The target is glutamine-dependent NAD(+) synthetase from Eumetazoa, possibly a single domain of it.

Target sequence: MGRKVTLATCSLNQWALDFNGNLSRILKSIEIAKKEGAKYRLGPELEICGYGCADHFYESDTLLHCFQVLKSLLESPLTQDIICDVGMPIMHHNVRYNCRVIFLNKKILLIRPKMLLANHGNNREFRWFSPWSQPRSVSL

Starting minibinder: GPDRPSFNWRVTPENYERVYEAAVDLGEILARRGERPTLTVEGDDPEQARRVADAFQRTYRAVQ

Every structure and every change in binding below is a prediction, with nothing measured.

## Trial 1: Arg32→Phe

The binder's helical Arg32 only grazes the target's Leu110 and Ser137. After Arg32→Phe, the predicted affinity is lower. The ring finds no lasting contact, perhaps because this edge of the interface suits a flexible, polar side chain. The starting design remains the parent.

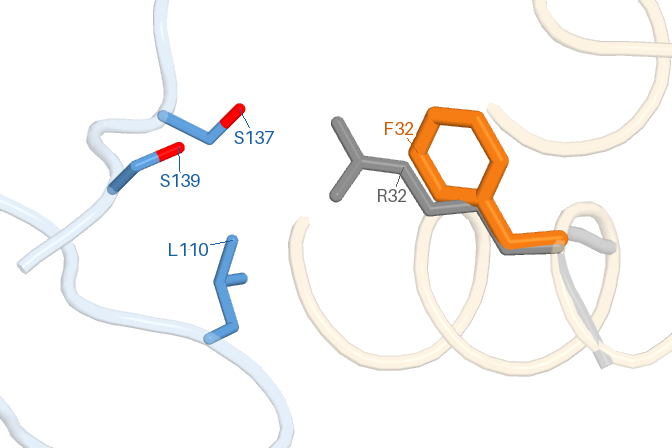
Arg32→Phe beside the target's Leu110, Ser137 and Ser139, with the old side chain gray, the new one orange and target residues blue. Each close-up shows one of several predicted models, with close polar atoms joined by dashes; only those that persist from model to model count as bonds in the text.

## Trial 2: Gly1→Asp

Gly1, at the binder's N-terminus, has no steady hold on the target. Carrying Gly1→Asp, the binder is expected to attach less firmly. Asp1 finds no partner either, but the pose shifts: binder Arg18 loses its hydrogen bond to the target's Leu42 backbone, and binder Val19 leaves the target's Leu7. The contacts do not explain why the binder moves.

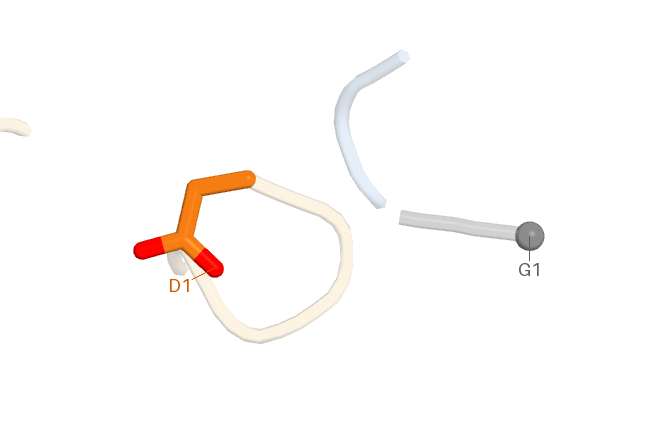
Gly1→Asp, with the old binder laid onto the new pose and no target residue near enough to draw.

## Trial 3: Ala22→Gly

Ala22 in the binder's helix rests against the target's Tyr40 and Leu42. Following Ala22→Gly, the modelled complex shows severely impaired binding. Glycine merely brushes the target's Tyr40 and Arg100. The binder's first strand comes away from the target's Val5, while its Pro5 settles on the target's Leu12, Ser29 and Ile32. Losing the methyl group probably costs both hydrophobic packing and helix stability.

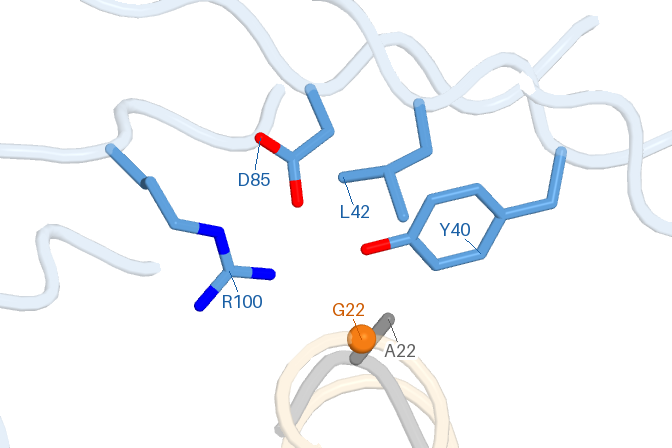
Ala22→Gly among the target's Tyr40, Leu42, Asp85 and Arg100.

## Trial 4: Ala22→Asp

This swap puts a carboxylate where the binder's methyl group meets the target's Tyr40 and Leu42. The computed change in binding is a large decrease. No reliable pose emerges, so any explanation is tentative, but burying a charge against these side chains is likely costly. Together with glycine, this suggests a need for a small, nonpolar, helix-friendly side chain.

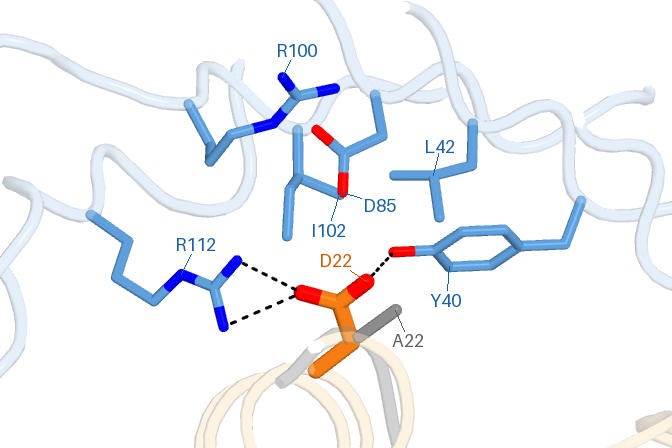
Ala22→Asp near the target's Tyr40, Leu42, Asp85 and Arg100.

## Trial 5: Glu28→Arg

The binder's helical Glu28 lies against the target's Leu110. After Glu28→Arg, the predicted affinity is about the same. Arginine keeps that contact and hydrogen-bonds to the target's Ser137, but brings its positive charge close to the target's Arg136. The gain and the repulsion may cancel, and the parent keeps Glu28.

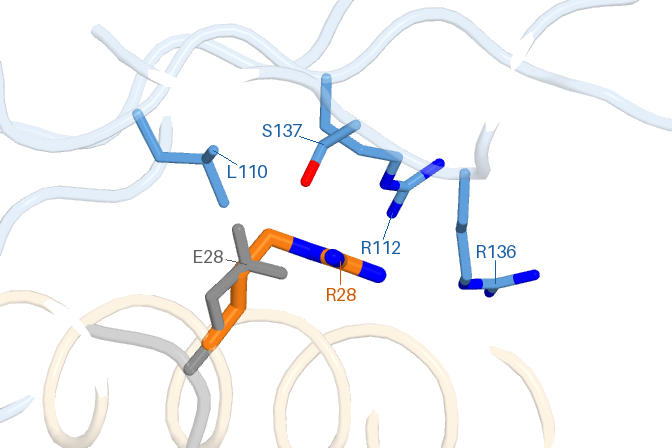
Glu28→Arg with the target's Leu110, Arg112, Arg136 and Ser137.

## Trial 6: Asn8→Leu

Asn8, in the binder's first strand, leans on the target's Lys4 and pairs backbone to backbone with its Val5. Carrying Asn8→Leu, the binder should attach less firmly, according to the prediction. The backbone bond survives, but the Lys4 contact goes. A polar side chain may suit this strand position better than a greasy one.

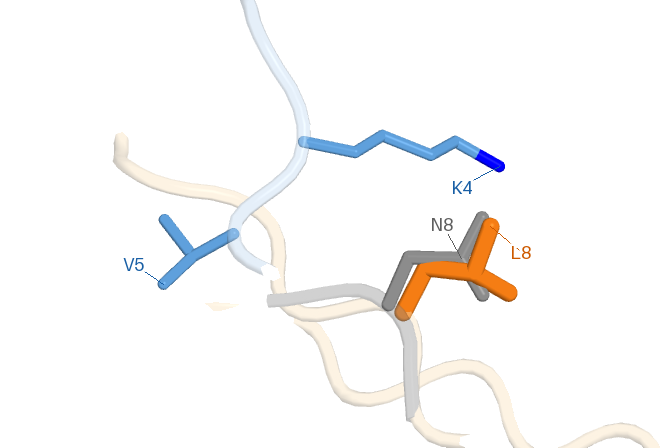
Asn8→Leu next to the target's Lys4 and Val5.

## Trial 7: Asn8→Asp

Here the same binder asparagine, alongside the target's Lys4 and Val5, becomes an acid of similar shape. Following Asn8→Asp, the modelled complex shows essentially unchanged binding. The strand nevertheless relocates from the target's Val5, with binder Asp8 and Ser6 pairing with the target's Thr9 and Ser11. Binder Pro5 gains the target's Ser29 and Ile32, while binder Trp9 loses the target's Leu7. The two arrangements seem comparable here, and the parent is unchanged.

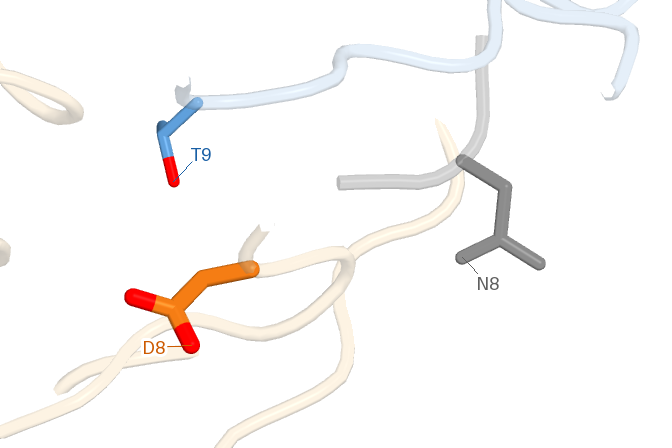
Asn8→Asp by the target's Thr9, with the old binder laid onto the new pose.

## Trial 8: Arg33→Met

Arg33 in the binder's helix lightly touches the target's Leu104 and Leu109. For Arg33→Met, the computed change in binding is a decrease. Methionine keeps only a faint contact with Leu109, so its hydrophobicity brings no extra packing. Such marginal contacts say little about the cause.

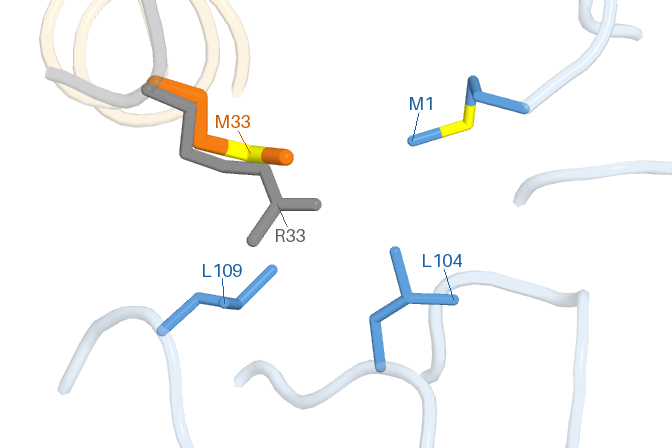
Arg33→Met near the target's Met1, Leu104 and Leu109.

## Trial 9: Glu21→Ala

The binder's helical Glu21 makes no consistent target contact. After Glu21→Ala, the predicted affinity is much the same. Alanine makes none either. The target's Arg136 slips away from binder Val24 and Asp25, which suggests that those contacts are dispensable in this pose. The swap is not kept.

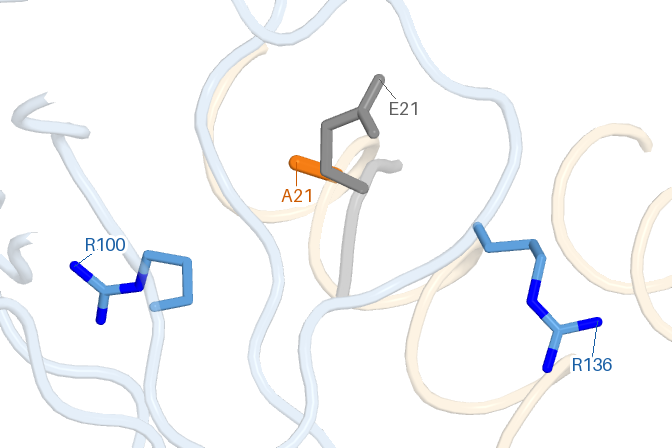
Glu21→Ala with the target's Arg100 and Arg136.

## Trial 10: Val19→Met

Val19 in the binder's helix sits on the target's Leu7. Carrying Val19→Met, the binder is expected to attach far less firmly. Methionine reaches the target's Thr9 as well as Leu7, but the pose shifts and binder Trp9 loses the target's Tyr40. The longer side chain probably crowds a site that valine already fits.

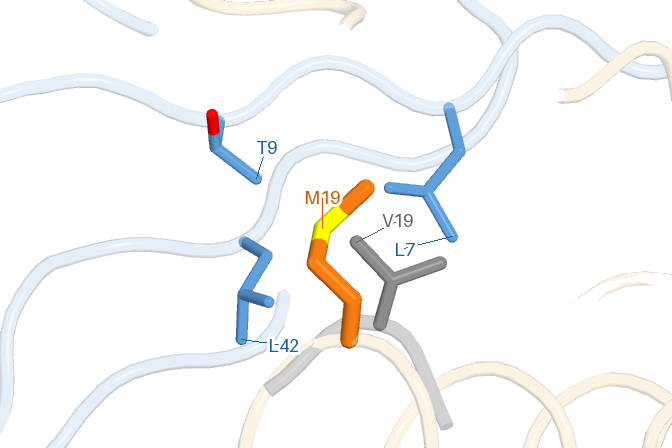
Val19→Met against the target's Leu7, Thr9 and Leu42.

## Trial 11: Glu21→Pro

Proline replaces the binder's Glu21, which has no regular partner on the target. Following Glu21→Pro, the modelled complex shows roughly unchanged binding. Pro21 skims the target's Arg112, while binder Arg18 loses its bond to the target's Leu42 backbone and binder Ala22 leaves the target's Tyr40. Proline usually strains a helix, and the contacts do not explain this tolerance. The parent keeps Glu21.

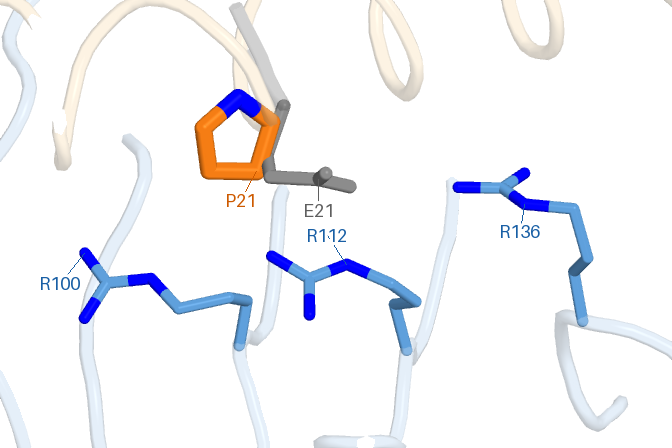
Glu21→Pro near the target's Arg100, Arg112 and Arg136.

## Trial 12: Leu26→Asn

The binder's helical Leu26 presses on the target's Tyr40. The computed effect of Leu26→Asn is a large drop in binding. The binder cannot be placed with confidence, but a short, polar amide is plausibly a poor substitute for leucine against an aromatic ring.

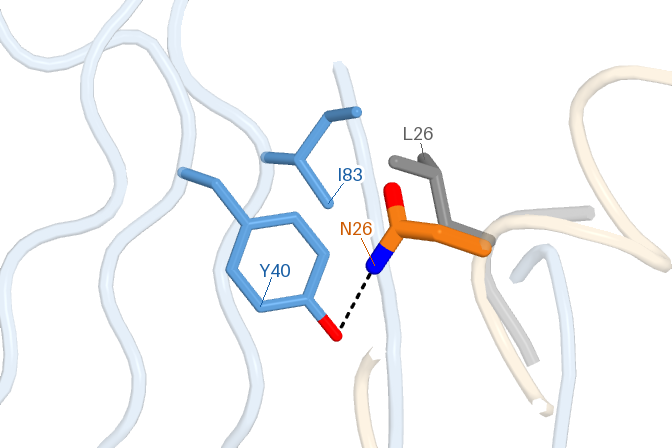
Leu26→Asn beside the target's Tyr40 and Ile83.

## Trial 13: Asp25→Leu

Asp25 in the binder's helix forms salt bridges with the target's Arg112 and Arg136 and lies against its Ile102 and Leu110. After Asp25→Leu, the predicted affinity is much lower. There is no trustworthy pose to inspect. Leucine might suit the hydrophobic neighbours, but it cannot balance the arginines' charge, which is the likely problem.

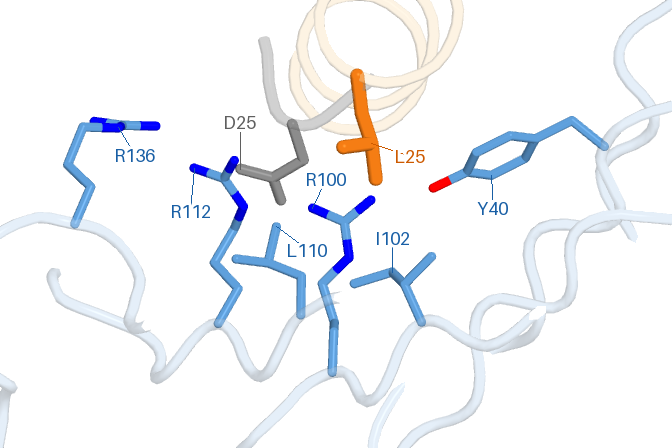
Asp25→Leu among the target's Arg100, Ile102, Leu110, Arg112 and Arg136.

## Trial 14: Leu26→Tyr

This swap exchanges the binder's Leu26, which rests on the target's Tyr40, for an aromatic residue. Carrying Leu26→Tyr, the binder is predicted to attach more firmly, and this design becomes the parent. Tyr26 keeps the target's Tyr40 and extends to its Ile83.

The pose also shifts. The binder's first strand leaves the target's Val5, and binder Asn8 now pairs with the target's Thr9. Binder Asp3 forms a salt bridge with the target's Arg25, and binder Pro5 meets the target's Leu12 and Lys28. The ring probably fills hydrophobic space that leucine leaves open. Asn8→Asp moves the strand similarly with no predicted gain, so relocation alone seems insufficient.

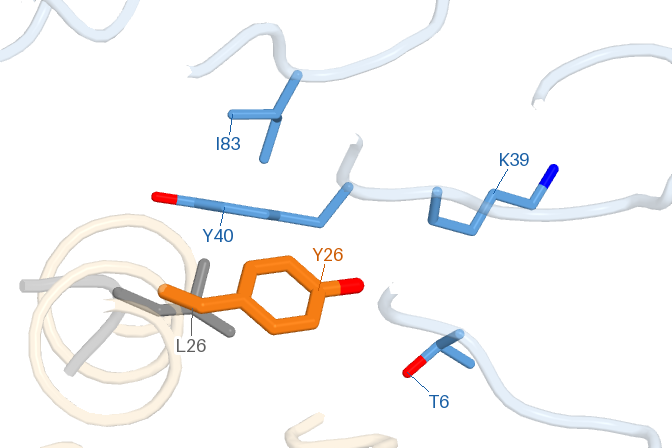
Leu26→Tyr with the target's Thr6, Lys39, Tyr40 and Ile83.

## Trial 15: Asn8→His

In the new parent, the binder's Asn8 hydrogen-bonds through its backbone to the target's Thr9. Following Asn8→His, the modelled complex shows about the same binding. Histidine retains this pairing, lies against the target's Thr9 and Cys10, and hydrogen-bonds to its Ser11. Binder Pro2 gains a backbone bond to the target's Asn13, and binder Ile29 trades the target's Ile102 for Leu110. The backbone may do most of the work here, provided the side chain is polar. Asn8 stays.

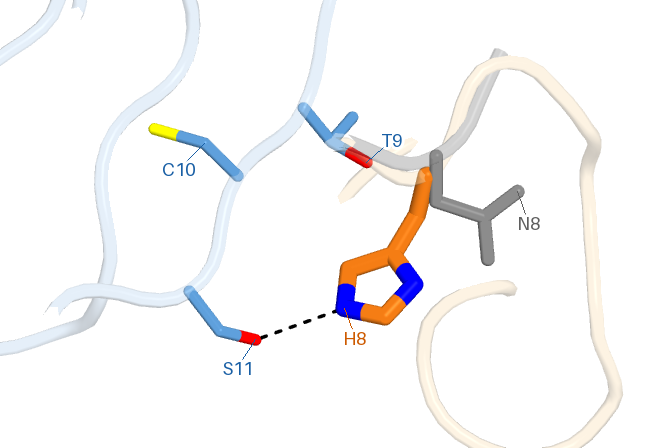
Asn8→His alongside the target's Thr9, Cys10 and Ser11.

## Trial 16: Trp9→Met

The binder's loop residue Trp9 now contacts the target's Val5, Ala8, Glu36 and Ala38. For Trp9→Met, the computed change in binding is negligible. Methionine touches the target's Thr6, Ala8 and Ala38. Binder Tyr26 and Pro37 gain the target's Val5, and binder Glu35 forms a salt bridge with the target's Arg3. These gains may offset the loss of the target's Arg25 and Lys28 from binder Asp3 and Pro5. The parent keeps Trp9.

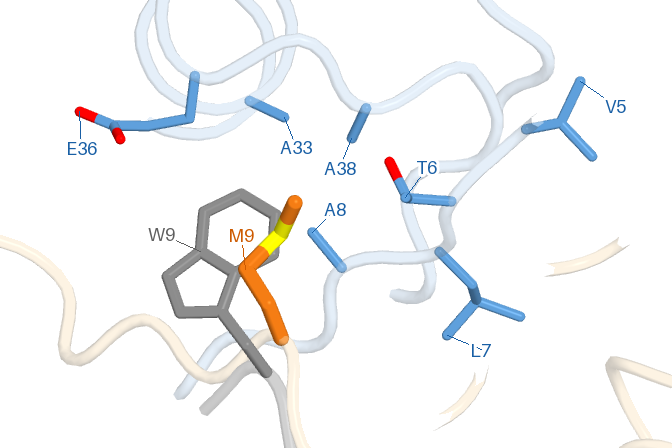
Trp9→Met among the target's Val5, Thr6, Ala8, Glu36 and Ala38.

## Trial 17: Thr38→Ile

Thr38, in a binder loop, makes only glancing contact with the target's Thr6. After Thr38→Ile, the predicted affinity is higher, and this design becomes the parent. Ile38 lies against the target's Lys39, and its backbone hydrogen-bonds to the target's Tyr40. Binder Trp9 gains the target's Arg3 and Leu7, and binder Val24 gains its Arg136, although binder Ala22 loses the target's Tyr40. Isoleucine keeps threonine's branching but is nonpolar, which likely lets it settle on the lysine's carbon chain and steady the loop.

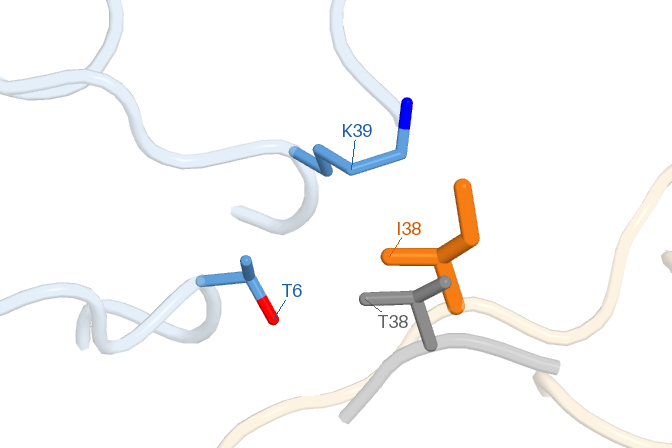
Thr38→Ile beside the target's Thr6 and Lys39.

## Trial 18: Asp25→Tyr

The binder's Asp25 now forms salt bridges with the target's Arg100, Arg112 and Arg136, while still touching its Ile102 and Leu110. Carrying Asp25→Tyr, the binder is expected to attach much less firmly. Tyrosine lies against the target's Ile102, Leu110 and Arg112, but the salt bridges are gone. Binder Glu21 also loses its hold on the target's Arg136, and binder Trp9 leaves the target's Arg3. As with leucine, hydrophobic bulk apparently cannot replace the negative charge.

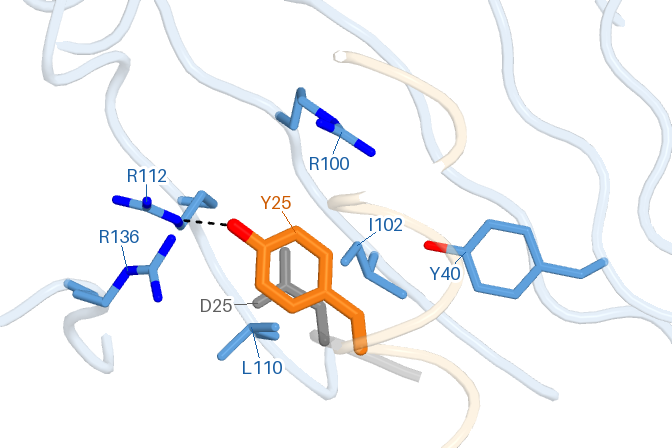
Asp25→Tyr among the target's Arg100, Ile102, Leu110, Arg112 and Arg136.

## Trial 19: Tyr26→Ile

In this parent, the binder's Tyr26 nestles among the target's Leu7, Tyr40, Ile83 and Ile102 and hydrogen-bonds to its Asp85. Following Tyr26→Ile, the modelled complex shows sharply impaired binding. Isoleucine reaches only Tyr40. Binder Ala22 regains that residue, but binder Pro5 loses the target's Lys28, and binder Trp9 its Arg3 and Val5. Like leucine and asparagine, isoleucine seems too short both to fill the pocket and to reach Asp85.

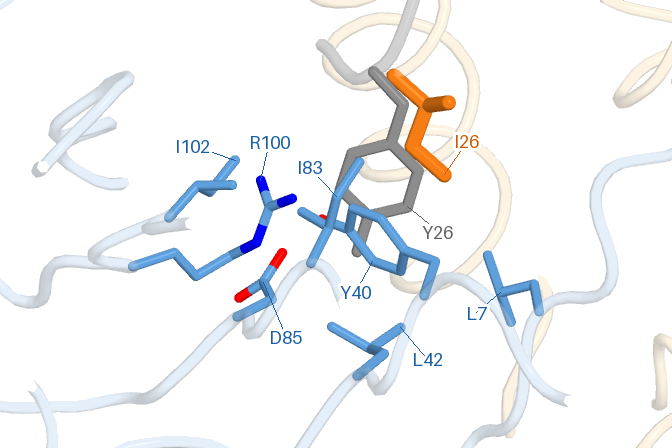
Tyr26→Ile amid the target's Leu7, Tyr40, Ile83, Asp85 and Ile102.

## The final design

The best design carries Leu26→Tyr and Thr38→Ile. It is predicted to bind far better than the starting design, with a confidently modelled interface.

Final sequence: GPDRPSFNWRVTPENYERVYEAAVDYGEILARRGERPILTVEGDDPEQARRVADAFQRTYRAVQ

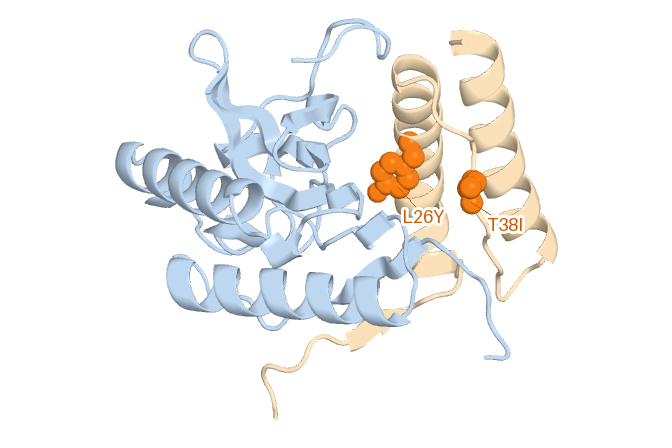
The whole final complex, with the target pale blue, the binder pale orange and the side chains that differ from the start as orange spheres.

## What this target wants

The predictions favor a helix anchored by neighbouring acidic and aromatic residues. Binder position 25 calls for aspartate facing the target's Arg100, Arg112 and Arg136. Position 26 does best with tyrosine, whose ring meets the target's Leu7, Tyr40, Ile83 and Ile102 and whose hydroxyl can reach its Asp85. In the starting pose, compact nonpolar residues are preferred nearby: binder Val19 against the target's Leu7 and binder Ala22 against its Leu42. Beyond the helix, isoleucine is favored over threonine at binder position 38, against the target's Lys39.

Backbone pairing flanks this core, joining binder Ser6, Asn8 and Thr40 to the target's Ser11, Thr9 and Thr6. Binder Phe7 and Ile29 add hydrophobic packing, though neither is varied here. Binder position 8 tolerates the polar residues tried, position 9 accepts methionine, and positions 21 and 28 are permissive in the starting design.

The predictions argue against neutral hydrophobic residues at binder position 25, shorter side chains at 26, glycine or aspartate at 22, and methionine at 19. They also disfavor aspartate at 1, leucine at 8, and hydrophobic replacements for the arginines at 32 and 33.